Researcher: The target is a cupredoxin domain-containing protein from a Thermoleophilaceae bacterium: MPAKRTLATTLALLVLAASGCGGDDEESGAGSAATGSQSAGGGSAEAKGAVGIKDFKFAPEAVKVKAGGTVTFANADGAKHNAQTDTDADGAFDTGDLQKGDSKAVSFDEPGTYAYYCVYHRFMTGTVEVSE

The starting nanobody, numbered sequentially along its chain, is: QVQLQESGGGLVQAGGSLRLSCAASGSNVSEYDVGWYRQAPGKLRELVAAIIGESIGFYADSVKGRFTISRDNAKNTVYLQMNSLKAEDTAVYYCNAHEAGYPDPPYYWGQGTQVTVSS

Predicted starting complex, target first:
């Protein structure tokens, strides 16, 4: 598992996830209607999604992204977690183990609804809703 | 392999209290993550409360502040103290255990105990 690739991805995504306050102008979620002349639409799904893991819950329980987008899972619990699908079918994913402070970005190319759970705590469930 | 026996269910008026017990045998309950689930007629089974490792790991929003899960290792028993009961709490309550820290562990279930809350 090459640490360099993971570190680079983790570092960039952690900065974005920590920003939630809207202090930076371009990150304030201003992508609503009438924003741009660009194709970056204000649809119900985004190119990037984020799922926090805290208190043995995935939040939000349902995250929406566009096909080709990514979802970052970040663990704030002291307990070890992961997020994975039940099956090895197309579109299956597994973040691998996440210790406290770890994060992992997962790419979703195919539209669909991907139910996932923590393999250590099966009551912890969520969905990734991937739209075209 | 752990065996689980629930007790303490029954009929209670709304606003009342019950304490459910989940007695474990065959293994030390401290080696397991233990949860209380409930299933009302026509509904899916839902997790109500869980002890995970040495910590209280979970309460469903519908029971927070009213229910308390605890473990007594000397008695090898997990409890669910249910206060301020509502009609919506009527269900069969099951305890469930699986070995802590193992991926996809086998799940062990008790037989269930009926809780009926009358208004």
């Amino acid at each position: 598992m090459p640490a360099k690739r993971t570190l680079a991805t983790t570092l960039a995504l952690l900065v974005l996830a920590a920003s939630g306050c809207g202090g930076d102008d371009e990150e304030s979620g201003a992508g609503s209607a009438a924003t741009g002349s660009q194709s970056a639409g204000g649809g119900s799904a985004e190119a990037k999604g984020a799922v926090g893991i805290k208190d043995f819950k995935f939040a939000p329980e349902a995250v929406k992204v566009k096909a080709g987008g990514t979802v970052t899972f970040a663990n704030a619990d002291g307990a070890k977690h992961n997020a994975q699908t039940d099956t090895d079918a197309d579109g299956a994913f597994d973040t691998g183990d996440l210790q406290k402070g770890d994060s992992k970005a997962v790419s979703f190319d195919e539209p669909g609804t991907y139910a996932y759970y923590c393999v250590y705590h099966r009551f912890m469930t969520g969905t990734v809703e991937v739209s075209e | 392999q752990v065996q689980l026996q629930e007790s303490g269910g029954g009929l209670v008026q709304a606003g009342g209290s019950l304490r459910l017990s989940c007695a474990a045998s065959g293994s030390n309950v401290s080696e397991y993550d233990v949860g209380w689930y409930r299933q009302a007629p026509g509904k899916l089974r839902e997790l109500v409360a869980a002890i995970i490792g040495e910590s209280i790991g979970f309460y469903a929003d519908s029971v927070k502040g009213r229910f308390t899960i605890s473990r007594d290792n000397a008695k090898n028993t997990v409890y669910l103290q249910m206060n301020s009961l509502k009609a919506e709490d009527t269900a069969v309550y099951y305890c469930n255990a699986h070995e802590a820290g193992y991926p996809d562990p086998p799940y062990y279930w008790g037989q269930g105990t009926q809780v009926t809350v009358s208004s």

Modeller: Every structure and every effect on binding here is a computed prediction, not a measurement.

Researcher: Is the nanobody predicted to gain or lose affinity with His98→Asn, in CDR3?

Modeller: It gains predicted affinity and becomes the incumbent, the design to beat. The starting nanobody has no reliable placement on the target, and Asn98 makes no consistent contact with it. The smaller side chain may help indirectly, by influencing the shape of CDR3.

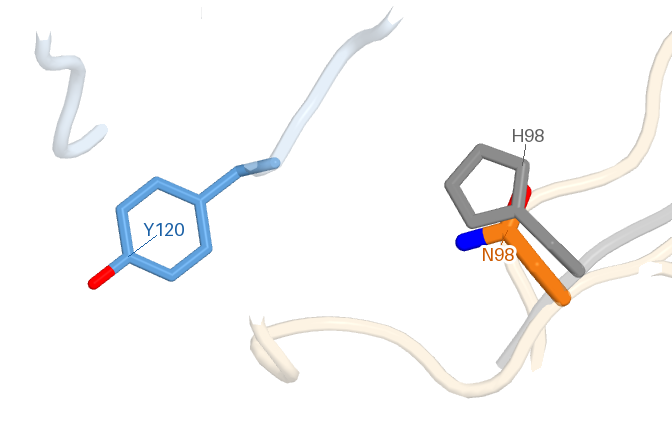
His98→Asn near the target's Tyr120, with the old side chain gray, the new one orange and target residues blue. Each close-up shows one of several predicted models, with close polar atoms joined by dashes; some don't hold up in repeat predictions, and the text doesn't count them.

Researcher: What is the modelled verdict on Gly57→Tyr, in CDR2: tighter, looser or the same?

Modeller: Looser, in the prediction. Gly57 only grazes the target's Asp55 and Phe56, and with tyrosine there the complex cannot be placed with confidence. The loop may need glycine's flexibility, or lack room for a ring. Gly57 stays.

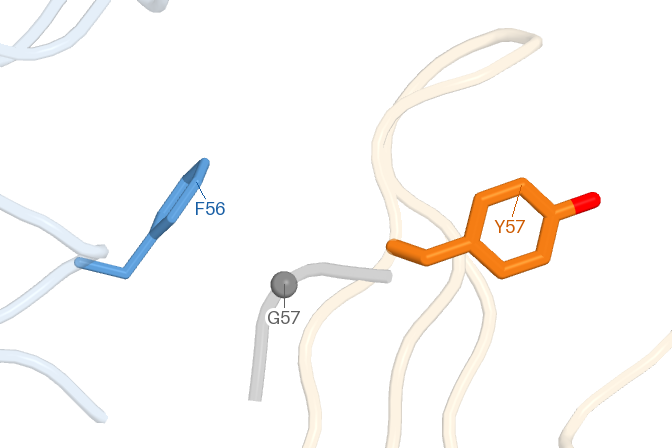
Gly57→Tyr beside the target's Phe56.

Researcher: Suppose I say that Pro103→Tyr, in CDR3, would impair predicted recognition. True?

Modeller: True, predicted recognition suffers badly. Pro103 rests against the target's Val119 and Tyr120, whereas the tyrosine design has no dependable binding position. Proline offers a compact nonpolar surface and restrains the backbone, and either could matter here.

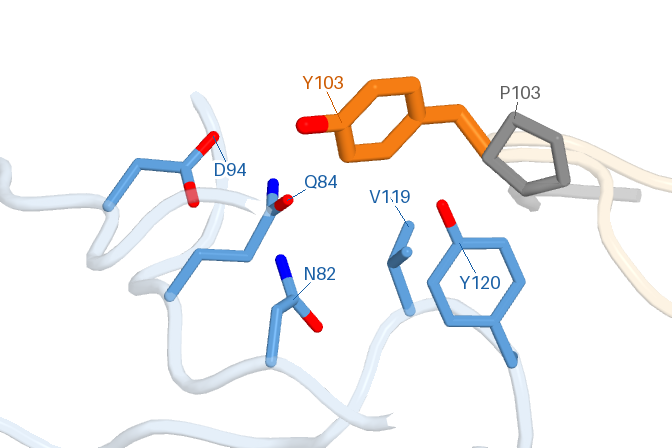
Pro103→Tyr laid onto the earlier design's pose, with target residues including Gln84, Val119 and Tyr120.

Researcher: Would Pro103→Leu be expected to bind less well than the incumbent?

Modeller: Yes, it is expected to bind far less well. Again, proline's fit against the target's Val119 and Tyr120 gives way to an uncertain pose. Since both an aromatic and an aliphatic replacement fare poorly, I infer that proline's shape or rigidity counts for more than hydrophobicity alone. Pro103 is retained.

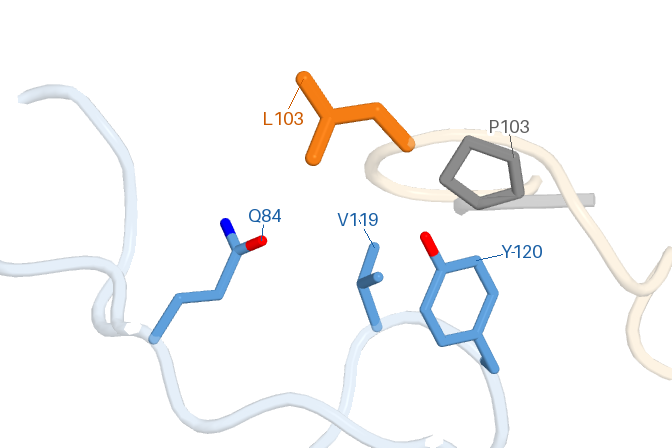
Pro103→Leu with the target's Gln84, Val119 and Tyr120.

Researcher: Does Phe58→Tyr, in CDR2, favour or disfavour modelled binding?

Modeller: It does neither; modelled binding is about the same. Both rings lie against the target's Lys57 and Phe123, and the added hydroxyl finds no evident partner. The incumbent keeps Phe58.

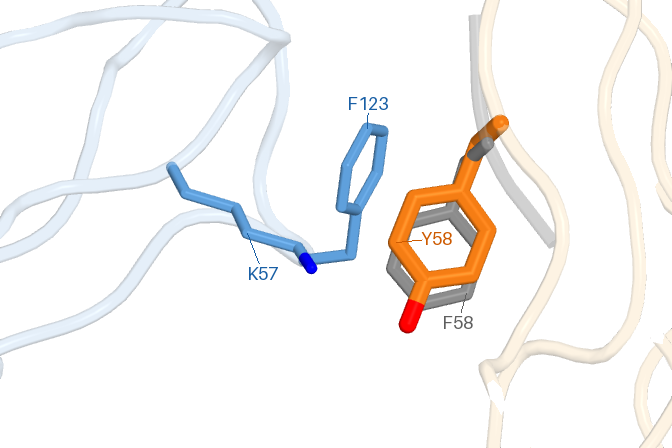
Phe58→Tyr with the target's Lys57 and Phe123.

Researcher: Is Phe58→Val, together with Tyr102→Leu in CDR3, a predicted gain in affinity?

Modeller: Yes, predicted affinity improves greatly, and both replacements enter the incumbent. Val58 keeps the contact with the target's Phe123 but trades Lys57 for Phe56, so a short, branched side chain now meets aromatic rings. Leu102, like the tyrosine before it, just brushes the target's Val119 and Tyr120. A snugger hydrophobic fit at 58 is plausible, but the replacements arrive together and neither can take the credit alone.

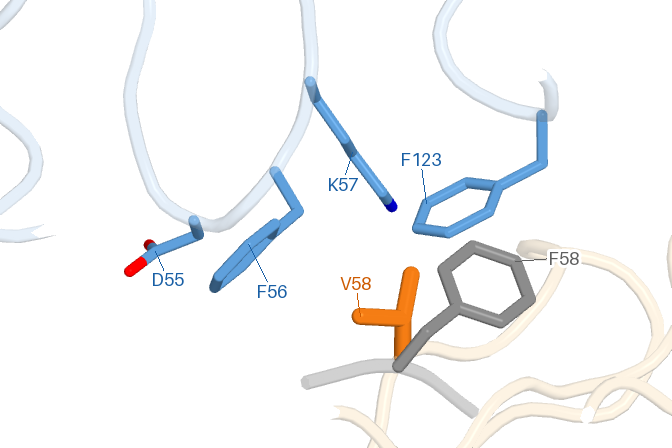
Phe58→Val with the target's Asp55, Phe56, Lys57 and Phe123.

Researcher: Does Tyr107→Leu, in CDR3, gain or lose computed affinity?

Modeller: It loses computed affinity. Tyr107 lies along the target's Arg122 and hydrogen-bonds to that residue's backbone, while Leu107 makes no lasting contact. Leucine has neither the hydroxyl nor the flat ring, which probably explains the loss. Tyr107 stays.

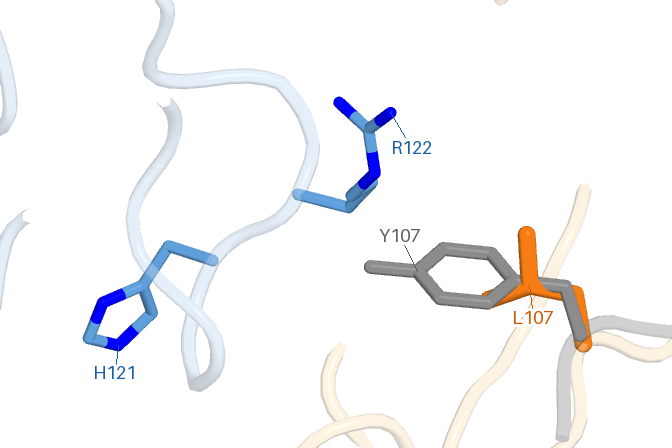
Tyr107→Leu with the target's His121 and Arg122.

Researcher: Tighter, looser or the same in the prediction for Ser55→Gly, in CDR2?

Modeller: About the same predicted binding. Neither residue engages the target consistently, so removing the serine side chain appears to cost little. The incumbent is unchanged.

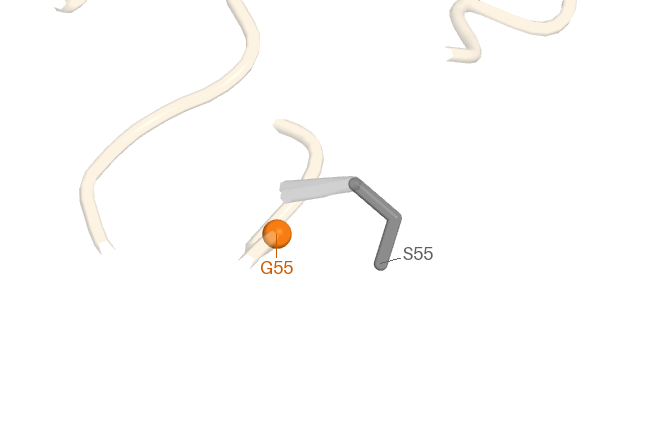
Ser55→Gly, with no target residue close enough to be drawn.

Researcher: Val58→Trp would impair modelled recognition. Is that true?

Modeller: True, modelled recognition is impaired. Trp58 keeps valine's contacts with the target's Phe56 and Phe123, reaches Lys57 and hydrogen-bonds to the backbone of Asp55. However, the nanobody's Ile52 loses its packing against the target's His121. The bulky indole may gain its own contacts at the expense of its neighbour's fit, so Val58 stays.

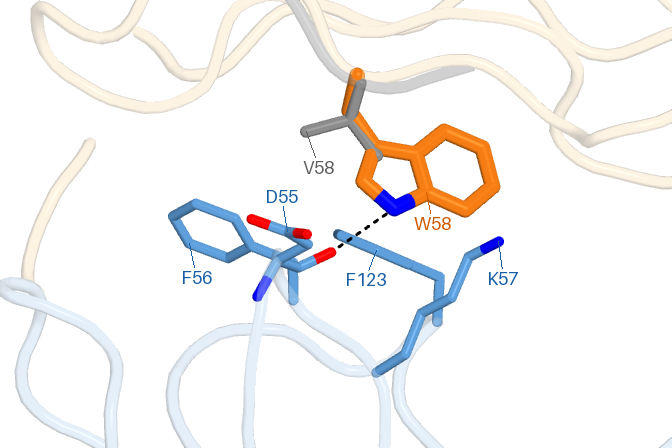
Val58→Trp with the target's Asp55, Phe56, Lys57 and Phe123, the old binder laid onto the new pose.

Researcher: Would Pro105→Ala, in CDR3, be predicted to bind less well than the incumbent?

Modeller: Yes, less well by the prediction. Pro105 makes only glancing contact with the target's Val119. With alanine, the backbones of nanobody residues 104 and 105 hydrogen-bond to the target's Arg122, but the nanobody's Asp104 stops packing against the target's Tyr117. I infer that proline holds the loop in a shape worth more than those new bonds. It is kept.

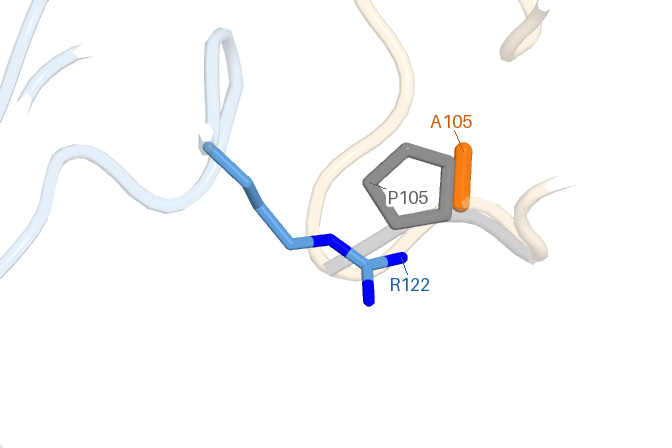
Pro105→Ala with the target's Arg122, the old binder laid onto the new pose.

Researcher: Does Val58→Tyr favour or disfavour predicted binding?

Modeller: It disfavours predicted binding. Tyr58 still meets the target's Phe123 but loses valine's contact with Phe56, and the nanobody's Ile56 comes away from that same ring. Tyrosine matches phenylalanine in the earlier design, yet both tyrosine and tryptophan fall short of valine here. That suggests a compact side chain lets the surrounding CDR2 residues settle against the target. Val58 remains.

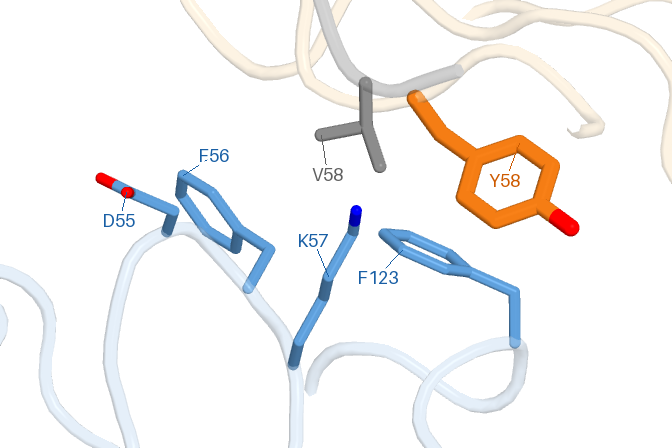
Val58→Tyr with the target's Asp55, Phe56, Lys57 and Phe123.

Researcher: Is Leu102→Val a gain-of-affinity replacement in the model?

Modeller: Yes, modelled affinity improves, and Val102 joins the incumbent. Both side chains only skim the target's Val119 and Tyr120, so the contacts do not explain the gain. Valine branches close to the backbone and might steady the loop next to Pro103.

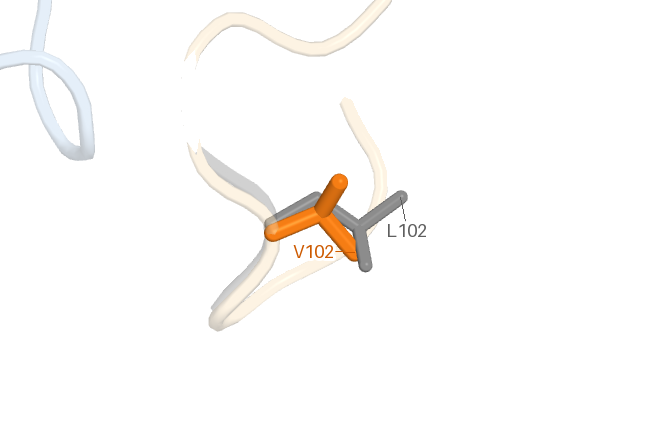
Leu102→Val, with no target residue near enough to be shown.

Researcher: Do Ala100→Pro and Gly101→Ser together, both in CDR3, gain or lose predicted affinity?

Modeller: Neither; predicted affinity is roughly conserved. Position 100 has no regular contact with the target as either residue. Gly101 grazes the target's Tyr120, and Ser101 grazes Lys80 as well. This stretch seems peripheral and tolerates the pair, but neither replacement is carried forward.

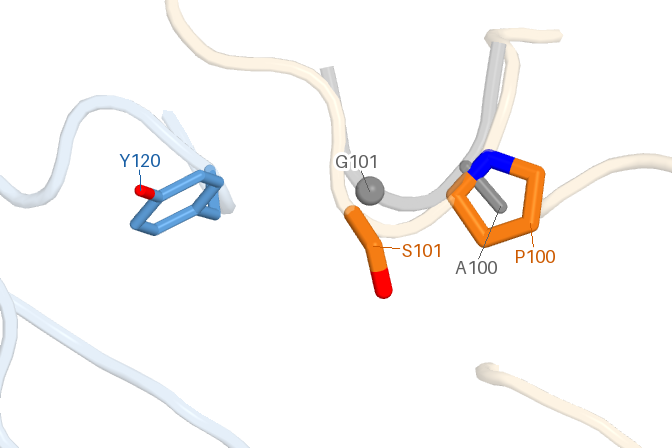
Gly101→Ser and Ala100→Pro near the target's Tyr120.

Researcher: What is the computed verdict on Ile56→Asn, in CDR2, combined with Asp104→Asn, in CDR3?

Modeller: Looser computed binding. Ile56 sits against the target's Phe56, a contact that the polar Asn56 does not sustain. Asn104 keeps aspartate's hydrogen bond to the target's Tyr117, along with its packing and backbone hydrogen bond to Val119. Being uncharged, it loses the salt bridge to Arg122, and it no longer packs against Tyr117. Either replacement could be responsible, and neither is adopted.

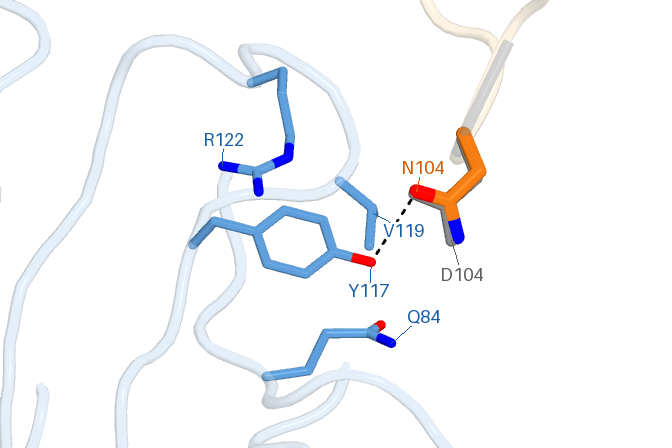
Asp104→Asn with the target's Gln84, Tyr117, Val119 and Arg122.

Researcher: Asp104→Asn combined with Tyr107→Leu would impair predicted recognition. True?

Modeller: True, predicted recognition declines. Asn104 keeps its packing and backbone bond with the target's Val119, but loses Tyr117 and the salt bridge to Arg122. Leu107 also gives up tyrosine's hold on Arg122. Because Tyr107→Leu is unfavourable on its own in an earlier design, this pair does not establish what Asp104→Asn costs alone. The incumbent stands.

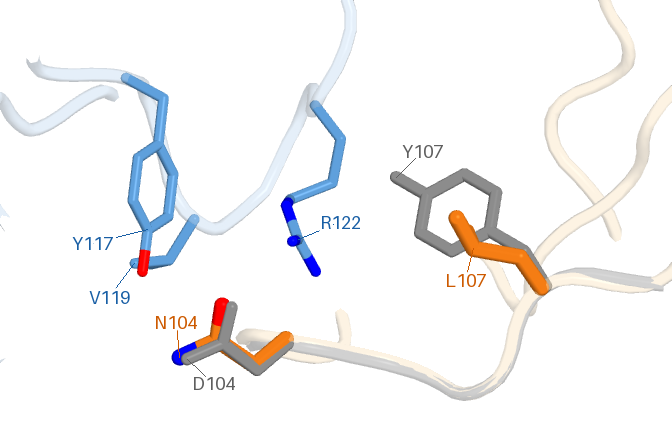
Asp104→Asn and Tyr107→Leu with the target's Tyr117, Val119 and Arg122, the old binder laid onto the new pose.

Researcher: Which design comes out best overall?

Modeller: The one carrying His98→Asn, Phe58→Val and Tyr102→Val. It is predicted to bind far better than the start, with moderate confidence in its interface. Its sequence is: QVQLQESGGGLVQAGGSLRLSCAASGSNVSEYDVGWYRQAPGKLRELVAAIIGESIGVYADSVKGRFTISRDNAKNTVYLQMNSLKAEDTAVYYCNANEAGVPDPPYYWGQGTQVTVSS

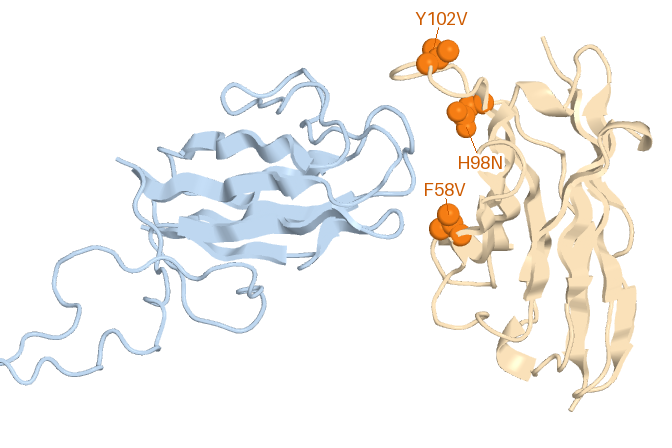
The whole final complex, with the target pale blue, the nanobody pale orange and side chains that differ from the start as orange spheres.

Researcher: What does this target want from a binder?

Modeller: The predictions favour hydrophobic cover for the target's Phe56, His121 and Phe123, supplied by the nanobody's Ile52, Ile56 and Val58, with framework Leu47 against Phe123. Position 58 does best compact and branched, and 57 as glycine. Nearby, framework Asp61 forms a salt bridge with the target's Lys57, although the nanobody's Lys64 brings a like charge close.

In CDR3, they favour proline at 103 against the target's Val119 and Tyr120, and proline at 105, probably for loop shape. The nanobody's Asp104 bonds with the target's Tyr117, Val119 and Arg122, so an acid looks suitable, though it is never replaced alone. Tyrosine at 107 adds a ring and a hydrogen bond at Arg122. Asn98 and Val102 are preferred for reasons the contacts leave open.

The predictions argue against large rings at 57 or 58, replacing the prolines at 103 and 105, and weakening the hold on the target's Arg122. They also caution against adding hydrogen bonds at the cost of existing packing.